Interviewer: The target is an FMN-binding domain-containing protein from Sutterellaceae: MKKIIVATAAALLAVGAQAATYKDGSYTGEGKGRESVITVQVDVKGGKIADVKVVKHGETEMIIAAPIEQMIPEIVKKNGVEGVDSVGGATLSSEGIKAAVKDALSKAQ

The starting binder is a nanobody, numbered sequentially along its chain: DVQLVESGGGLVQPGGSLRLSCAASGRTSSIYLMGWFRQAPGKEREFIGAIFRLSGVTYYAVSEKGRFTISRDNSKNTLYLQMNSLRPEDTAVYYCAAIKEYRLSIIPETYDYWGQGTLVTVSS

All structures and outcomes here are computed predictions, untested by experiment.

The first candidate is L104H+I107W. What does it change?

Designer: Both sites are in the binder's CDR3 loop. Leu104 pairs its backbone with target Val52 and rests against Ile72, Pro73 and Val76, while Ile107 meets target Ala50. The candidate ranks far worse than the start, our reference. No reliable pose emerges, perhaps because polar histidine suits that hydrophobic patch poorly, though the bulky tryptophan could also be responsible.

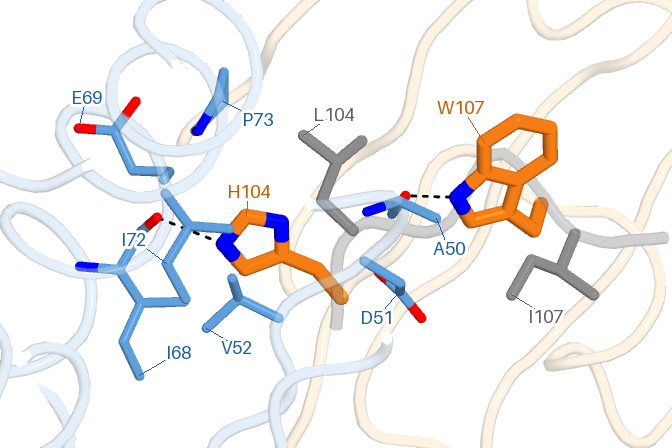
L104H+I107W is shown with old side chains gray, new ones orange and target residues, including Ala50, Val52 and Ile72, blue. These views use one predicted model apiece and draw its polar contacts as dashes; the description keeps to bonds found in a majority of the models.

Interviewer: In CDR2, Phe52 lies against target Glu69 and Pro73, and Tyr59 against target Pro73, Val76 and Lys77. What about F52L+Y59F?

Designer: It is predicted to bind much worse, and the binder cannot be placed with confidence. Conservative as these mutations look, the ring at 52 or the hydroxyl at 59 may matter against this helix.

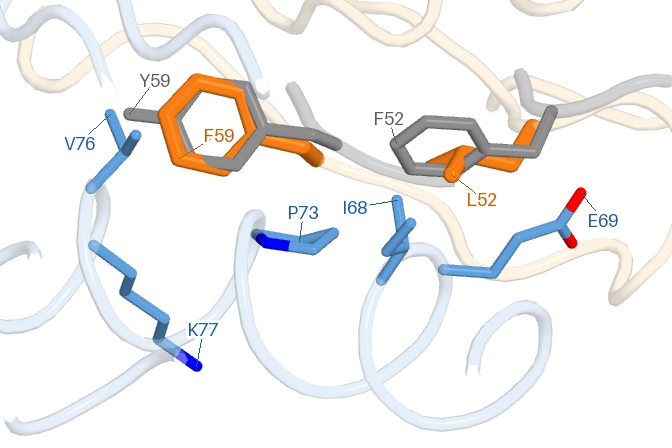
F52L+Y59F appears beside target Glu69, Pro73, Val76 and Lys77.

Interviewer: What does S55M+Y102F+R103I replace?

Designer: Binder Ser55 hydrogen-bonds to target Glu69, Tyr102 to target Glu61 and the Val54 backbone, and Arg103 forms a salt bridge with target Asp51. The combination is predicted to diminish binding sharply. Its pose is uncertain, plausibly because the new side chains all lack the polar groups of the old.

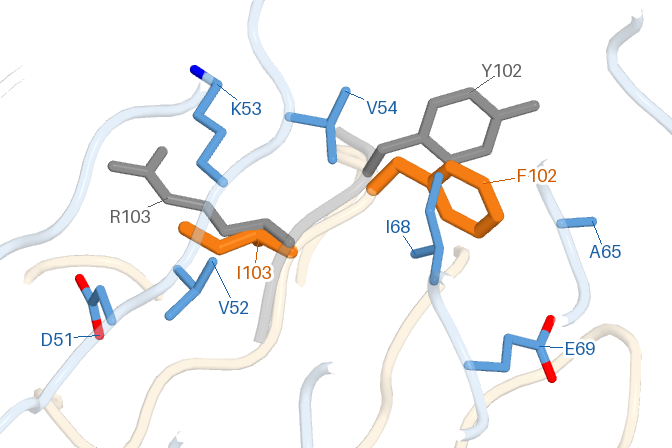
Y102F+R103I is shown with target Asp51, Lys53, Val54 and Ile68.

Interviewer: Binder Tyr59 and Leu104 both cover target Pro73 and Val76. How does Y59N+L104N fare?

Designer: It ranks far worse, with no dependable pose. Asparagine is short and polar, so it probably makes a poor cover for that nonpolar surface.

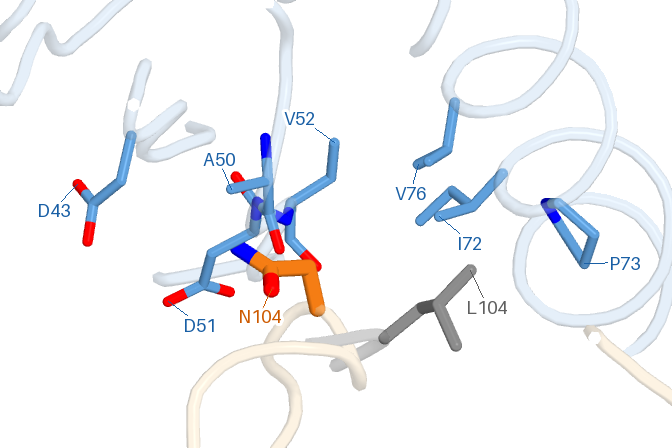
L104N is laid onto the reference pose near target Val52, Ile72, Pro73 and Val76.

Interviewer: And Y32I+L54N+Y102I?

Designer: Tyr32 in CDR1 and Leu54 in CDR2 only graze target Glu69, whereas Tyr102 sits against target Glu61 and Ile68. This candidate is predicted to bind far worse and finds no clear placement. I suspect the loss of the more engaged Tyr102, but its effect is not isolated.

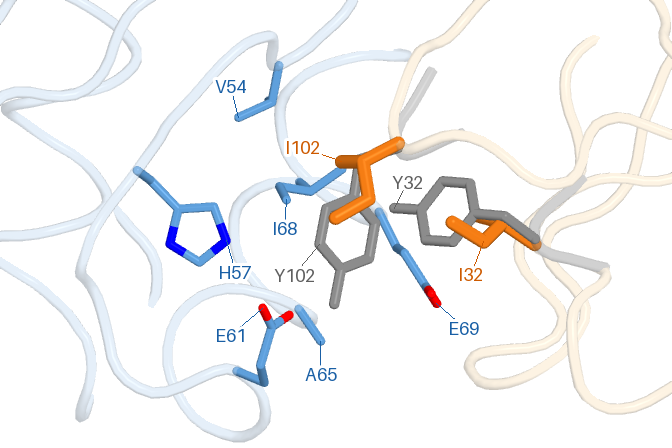
Y32I+Y102I is overlaid on the reference pose by target Glu61, Ile68 and Glu69.

Interviewer: S55F+R103L changes the serine bonded to target Glu69 and the arginine paired with target Asp51. What happens?

Designer: The pair is predicted to diminish binding greatly, and leaves the pose unresolved. Leucine cannot form a salt bridge, which is one possible explanation.

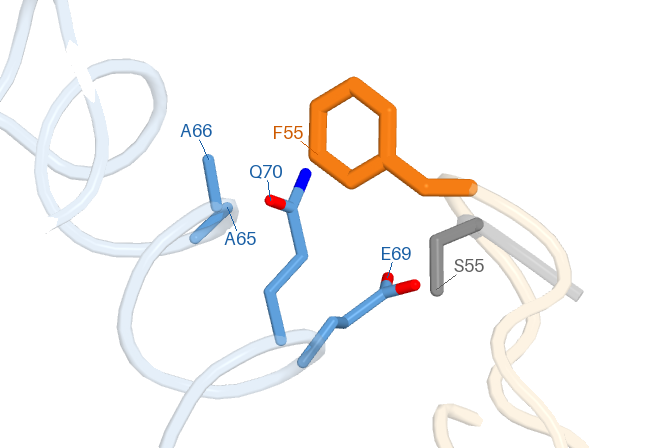
S55F is drawn with target Ala65, Ala66, Glu69 and Gln70.

Interviewer: Binder Phe52 touches target Glu69 and Pro73, and Ser105 touches target Asp51. What comes of F52D+S105Y?

Designer: It ranks much worse, without a trustworthy pose. Aspartate could be repelled by target Glu69, and tyrosine may be too large for the serine's space.

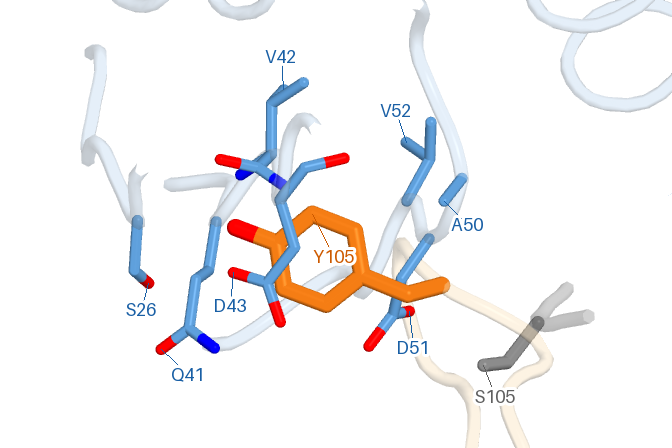
S105Y is placed on the reference pose near target Gln41, Asp43 and Asp51.

Interviewer: What about F52I+V57G+R103Y?

Designer: Binder Phe52 and Val57 both lean on target Pro73, while Arg103 pairs with target Asp51. The candidate is predicted to bind far worse. No convincing complex forms; reduced packing on the helix and the missing positive charge might both contribute.

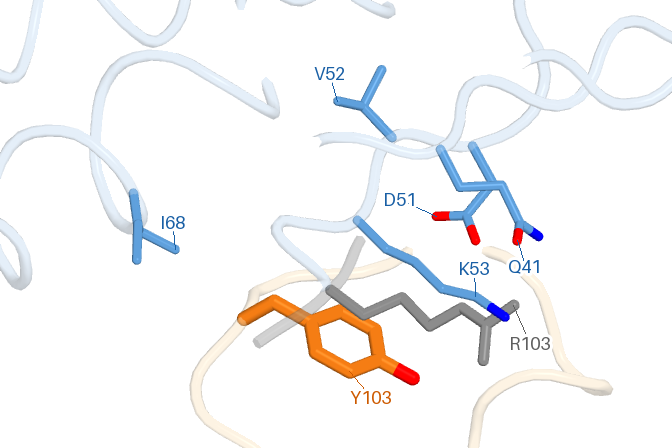
R103Y appears with target Gln41, Asp51 and Lys53.

Interviewer: Binder Val57 meets target Pro73, Ile106 holds target Ala50, and Thr110 just brushes target Asp51. How does V57F+I106L+T110N do?

Designer: It ranks far worse. Phe57 still meets Pro73, Leu106 keeps the backbone bond to Ala50 and reaches target Val76, and Asn110 hydrogen-bonds to Asp51. Binder Leu104 loses target Ile72, but the contacts hardly explain so large a drop.

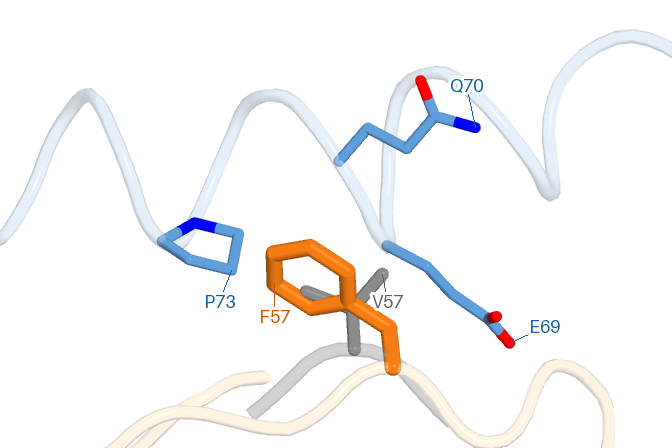
V57F is shown beside target Glu69, Gln70 and Pro73.

Interviewer: Y32R+I106L+T110H alters that same contact with target Ala50, plus the faint ones with Glu69 and Asp51. What is the result?

Designer: It is predicted to bind better and becomes the reference. Binder His110 lies against target Asp51 and hydrogen-bonds to it, Leu106 retains the backbone bond, and Arg32 has no stable partner. Binder Tyr102 also gains contact with target Glu69. The histidine's fuller contact may help, though credit belongs to the set. Since I106L occurs here too, it is unlikely to explain the previous drop alone.

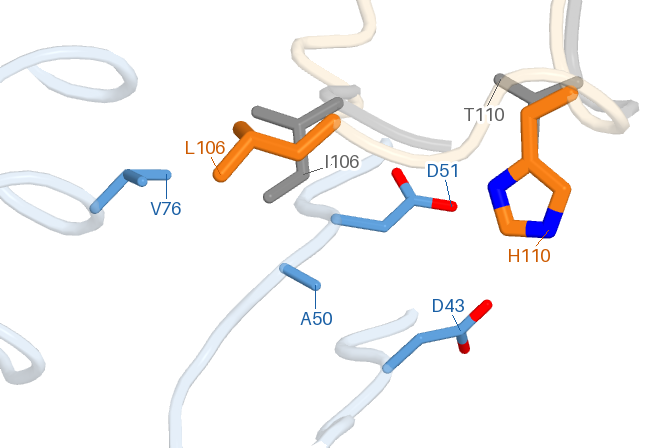
I106L+T110H is drawn with target Asp43, Ala50, Asp51 and Val76.

Interviewer: From there, what does F52H+L54R+R103Y do?

Designer: Binder Phe52 contacts target Glu69 and Pro73, Leu54 skims Glu69, and Arg103 bridges to target Asp51. Changing them is predicted to diminish binding severely, with no reliable pose. Losing the phenyl ring or the salt bridge is again a plausible cause.

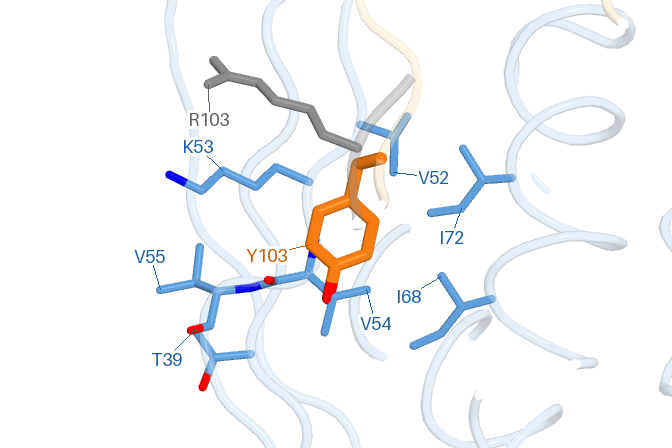
R103Y is superimposed on the reference pose near target Val52, Lys53 and Val54.

Interviewer: Binder Thr58 scarcely reaches target Pro73, and Leu106 has its backbone bond to target Ala50. What about T58S+L106F?

Designer: That ranks far worse. Ser58 remains marginal, while Phe106 presses against target Ala50 and Val76 but loses the backbone bond. Binder Ile107 also leaves Ala50, although Phe52 gains target Ile72. The new ring may pull this stretch of CDR3 out of alignment.

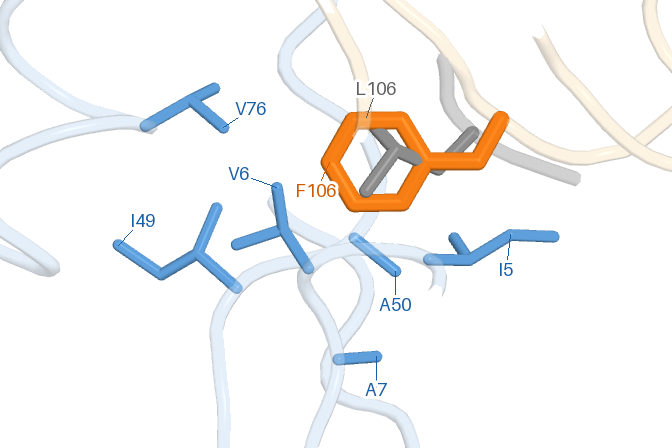
L106F appears near target Ile49, Ala50 and Val76.

Interviewer: And Y59F+L104I+S105A?

Designer: Binder Tyr59 and Leu104 share the patch at target Pro73 and Val76, and Ser105 adjoins target Asp51. The candidate is predicted to bind much worse, and its placement is uncertain. Isoleucine branches closer to the backbone than leucine and may fit poorly, but either missing hydroxyl could matter too.

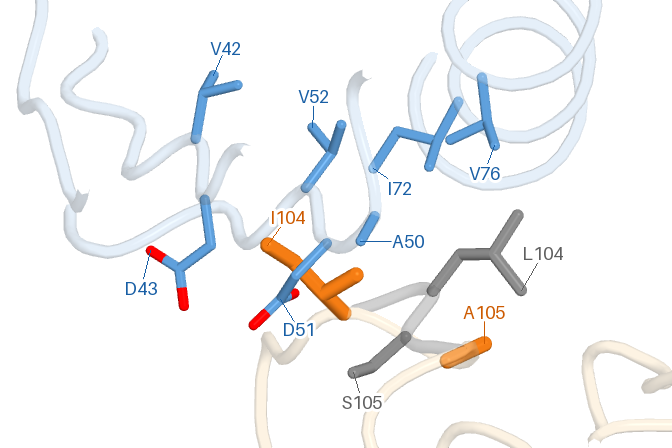
L104I+S105A is laid onto the reference pose by target Asp51, Val52, Ile72 and Val76.

Interviewer: F52Y+R103H+L106G changes residues contacting target Pro73, Asp51 and Ala50, respectively. Where does it rank?

Designer: It ranks far worse, and the binder sits differently. Tyr52 leaves Pro73 for target Glu61 and Ala65 and hydrogen-bonds to Glu69. His103 offers Asp51 a hydrogen bond in place of the salt bridge, and Gly106 makes no lasting contact. Flexible glycine may loosen the backbone pairing while the new hydroxyl favors a shifted position.

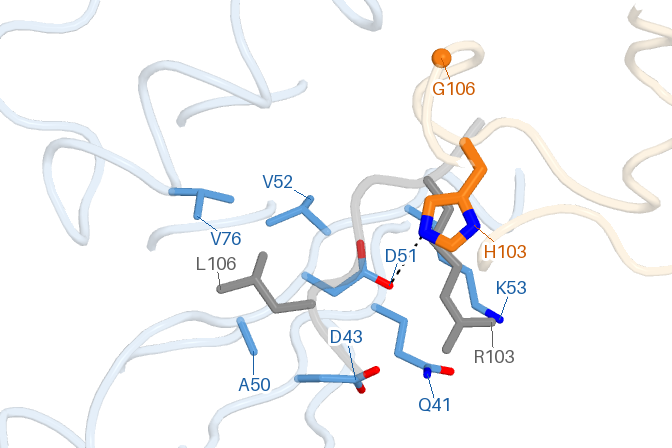
R103H+L106G is shown with target Ala50, Asp51 and Lys53.

Interviewer: What happens with L54R+S55F+L106R?

Designer: Binder Leu54 grazes target Glu69, Ser55 hydrogen-bonds to it, and Leu106 pairs with target Ala50. The mutations are predicted to boost binding, and all carry forward into the new reference. Arg54 reaches target Ala65, Phe55 covers Ala65, Ala66 and Glu69, and both bond to Glu69 through their backbones. Arg106 keeps the Ala50 pairing and adds a bond to the backbone of target Ile49. Binder Val57 gains Glu69, though binder Lys65 approaches the like-charged target Lys77.

The small alanines probably leave a flat surface that suits a ring. S55F and L54R each appeared earlier in candidates that also lost Arg103, which suggests their companion mutations were the trouble.

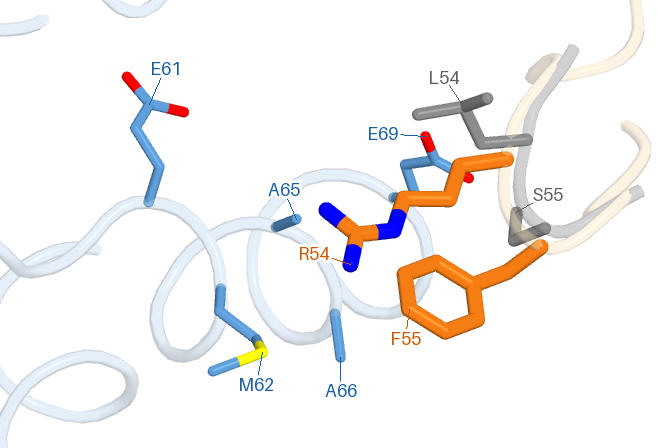
L54R+S55F is drawn beside target Ala65, Ala66 and Glu69.

Interviewer: With binder Phe55 on those alanines and Leu104 on target Ile72, Pro73 and Val76, how does F55W+L104V fare?

Designer: It is predicted to bind far worse, with no settled pose. Valine may be too short or tryptophan too large. Every replacement of Leu104 so far accompanies a large drop, so I lean toward the first explanation.

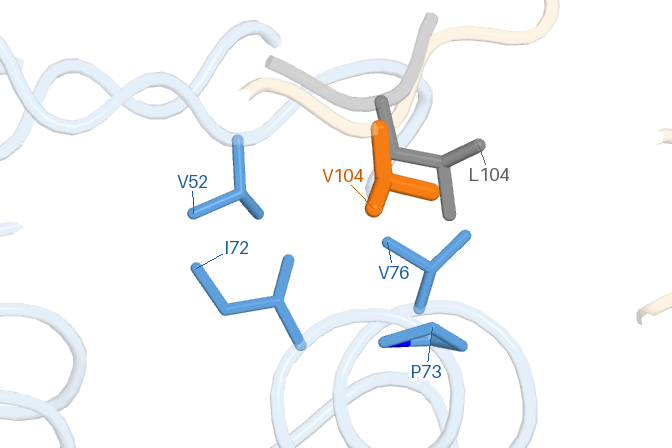
L104V appears with target Val52, Ile72, Pro73 and Val76.

Interviewer: R54N+R106Y replaces the arginines at target Ala65 and Ile49. What follows?

Designer: It ranks worse. Binder Asn54 hydrogen-bonds to target Glu69 but leaves Ala65, which binder Tyr102 now touches. Tyr106 loses the Ile49 bond yet keeps the backbone pairing with target Ala50, so a ring here need not break it. The arginines' reach or charge may account for the difference.

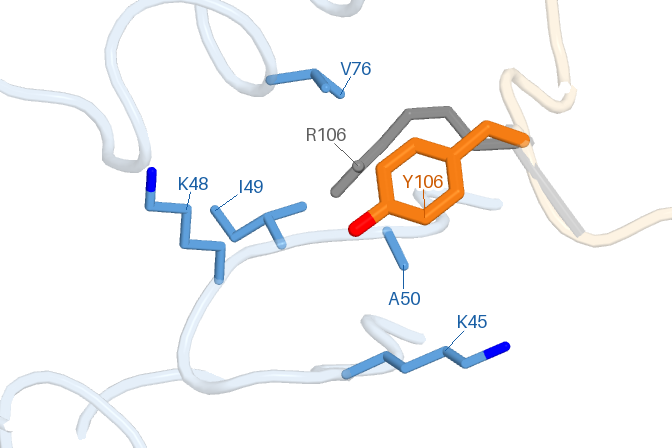
R106Y is shown near target Lys48, Ile49 and Ala50.

Interviewer: And R53G+R106P+I107R?

Designer: Binder Arg53 lightly touches target Glu69, while Arg106 and Ile107 rest on target Ala50. This set is predicted to diminish binding heavily, and no credible pose results. Proline lacks a backbone amide hydrogen and could disrupt the Ala50 pairing, although the other mutations may contribute.

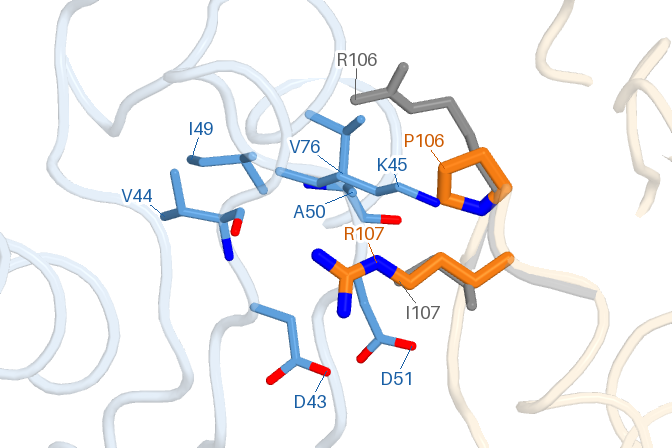
R106P+I107R is overlaid on the reference pose near target Ile49, Ala50 and Asp51.

Interviewer: Binder Val57 now touches target Glu69, Gln70 and Pro73, and Arg106 bonds to target Ile49 and Ala50. What does V57S+R106L do?

Designer: It is predicted to bind better and becomes the reference. Ser57 trades the packing for a hydrogen bond to the Glu69 backbone, and Leu106 keeps only the Ala50 pairing. Binder Lys65 is no longer close to target Lys77. The new bond and reduced repulsion may outweigh the lost contacts.

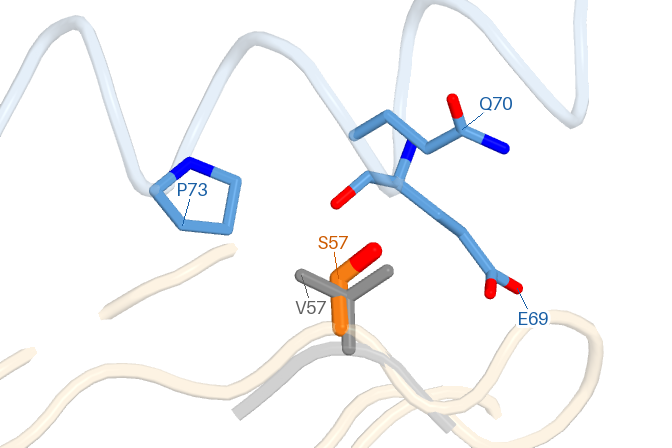
V57S is drawn with target Glu69, Gln70 and Pro73.

Interviewer: Which design is best overall?

Designer: The one carrying Y32R+L54R+S55F+V57S+I106L+T110H, which ranks far better than the start and has a confidently predicted interface: DVQLVESGGGLVQPGGSLRLSCAASGRTSSIRLMGWFRQAPGKEREFIGAIFRRFGSTYYAVSEKGRFTISRDNSKNTLYLQMNSLRPEDTAVYYCAAIKEYRLSLIPEHYDYWGQGTLVTVSS

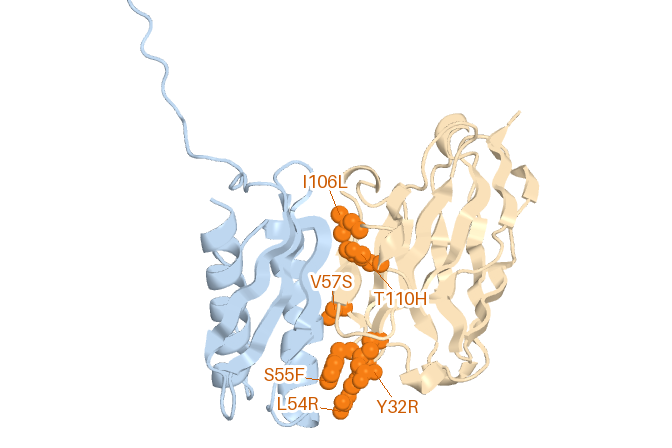
The whole final complex shows the target in pale blue, the binder in pale orange and the side chains that differ from the start as orange spheres.

Interviewer: What does this target want from a binder?

Designer: The predictions favor a CDR3 running along the target's strand, with the backbones of binder residues 102, 104 and 106 bonded to target Val54, Val52 and Ala50. They favor keeping binder Leu104 on the hydrophobic patch of Ile72, Pro73 and Val76, and Tyr102 on target Ile68. Charges are matched by binder Glu101 at target Lys53 and binder Arg103 at target Asp51, with His110 alongside. Position 106 accepts leucine or arginine, apparently because its backbone bond matters most.

In CDR2, they favor aromatic Phe52 and Tyr59 around target Pro73, long Arg54 and flat Phe55 over target Ala65, and a small, polar Ser57 bonding to the target's Glu69 backbone.

They disfavor replacing binder Phe52, Tyr59, Tyr102, Arg103 or Leu104, even conservatively, and putting glycine, proline or phenylalanine at 106. Because every candidate combines mutations, each of these single-position preferences remains an inference.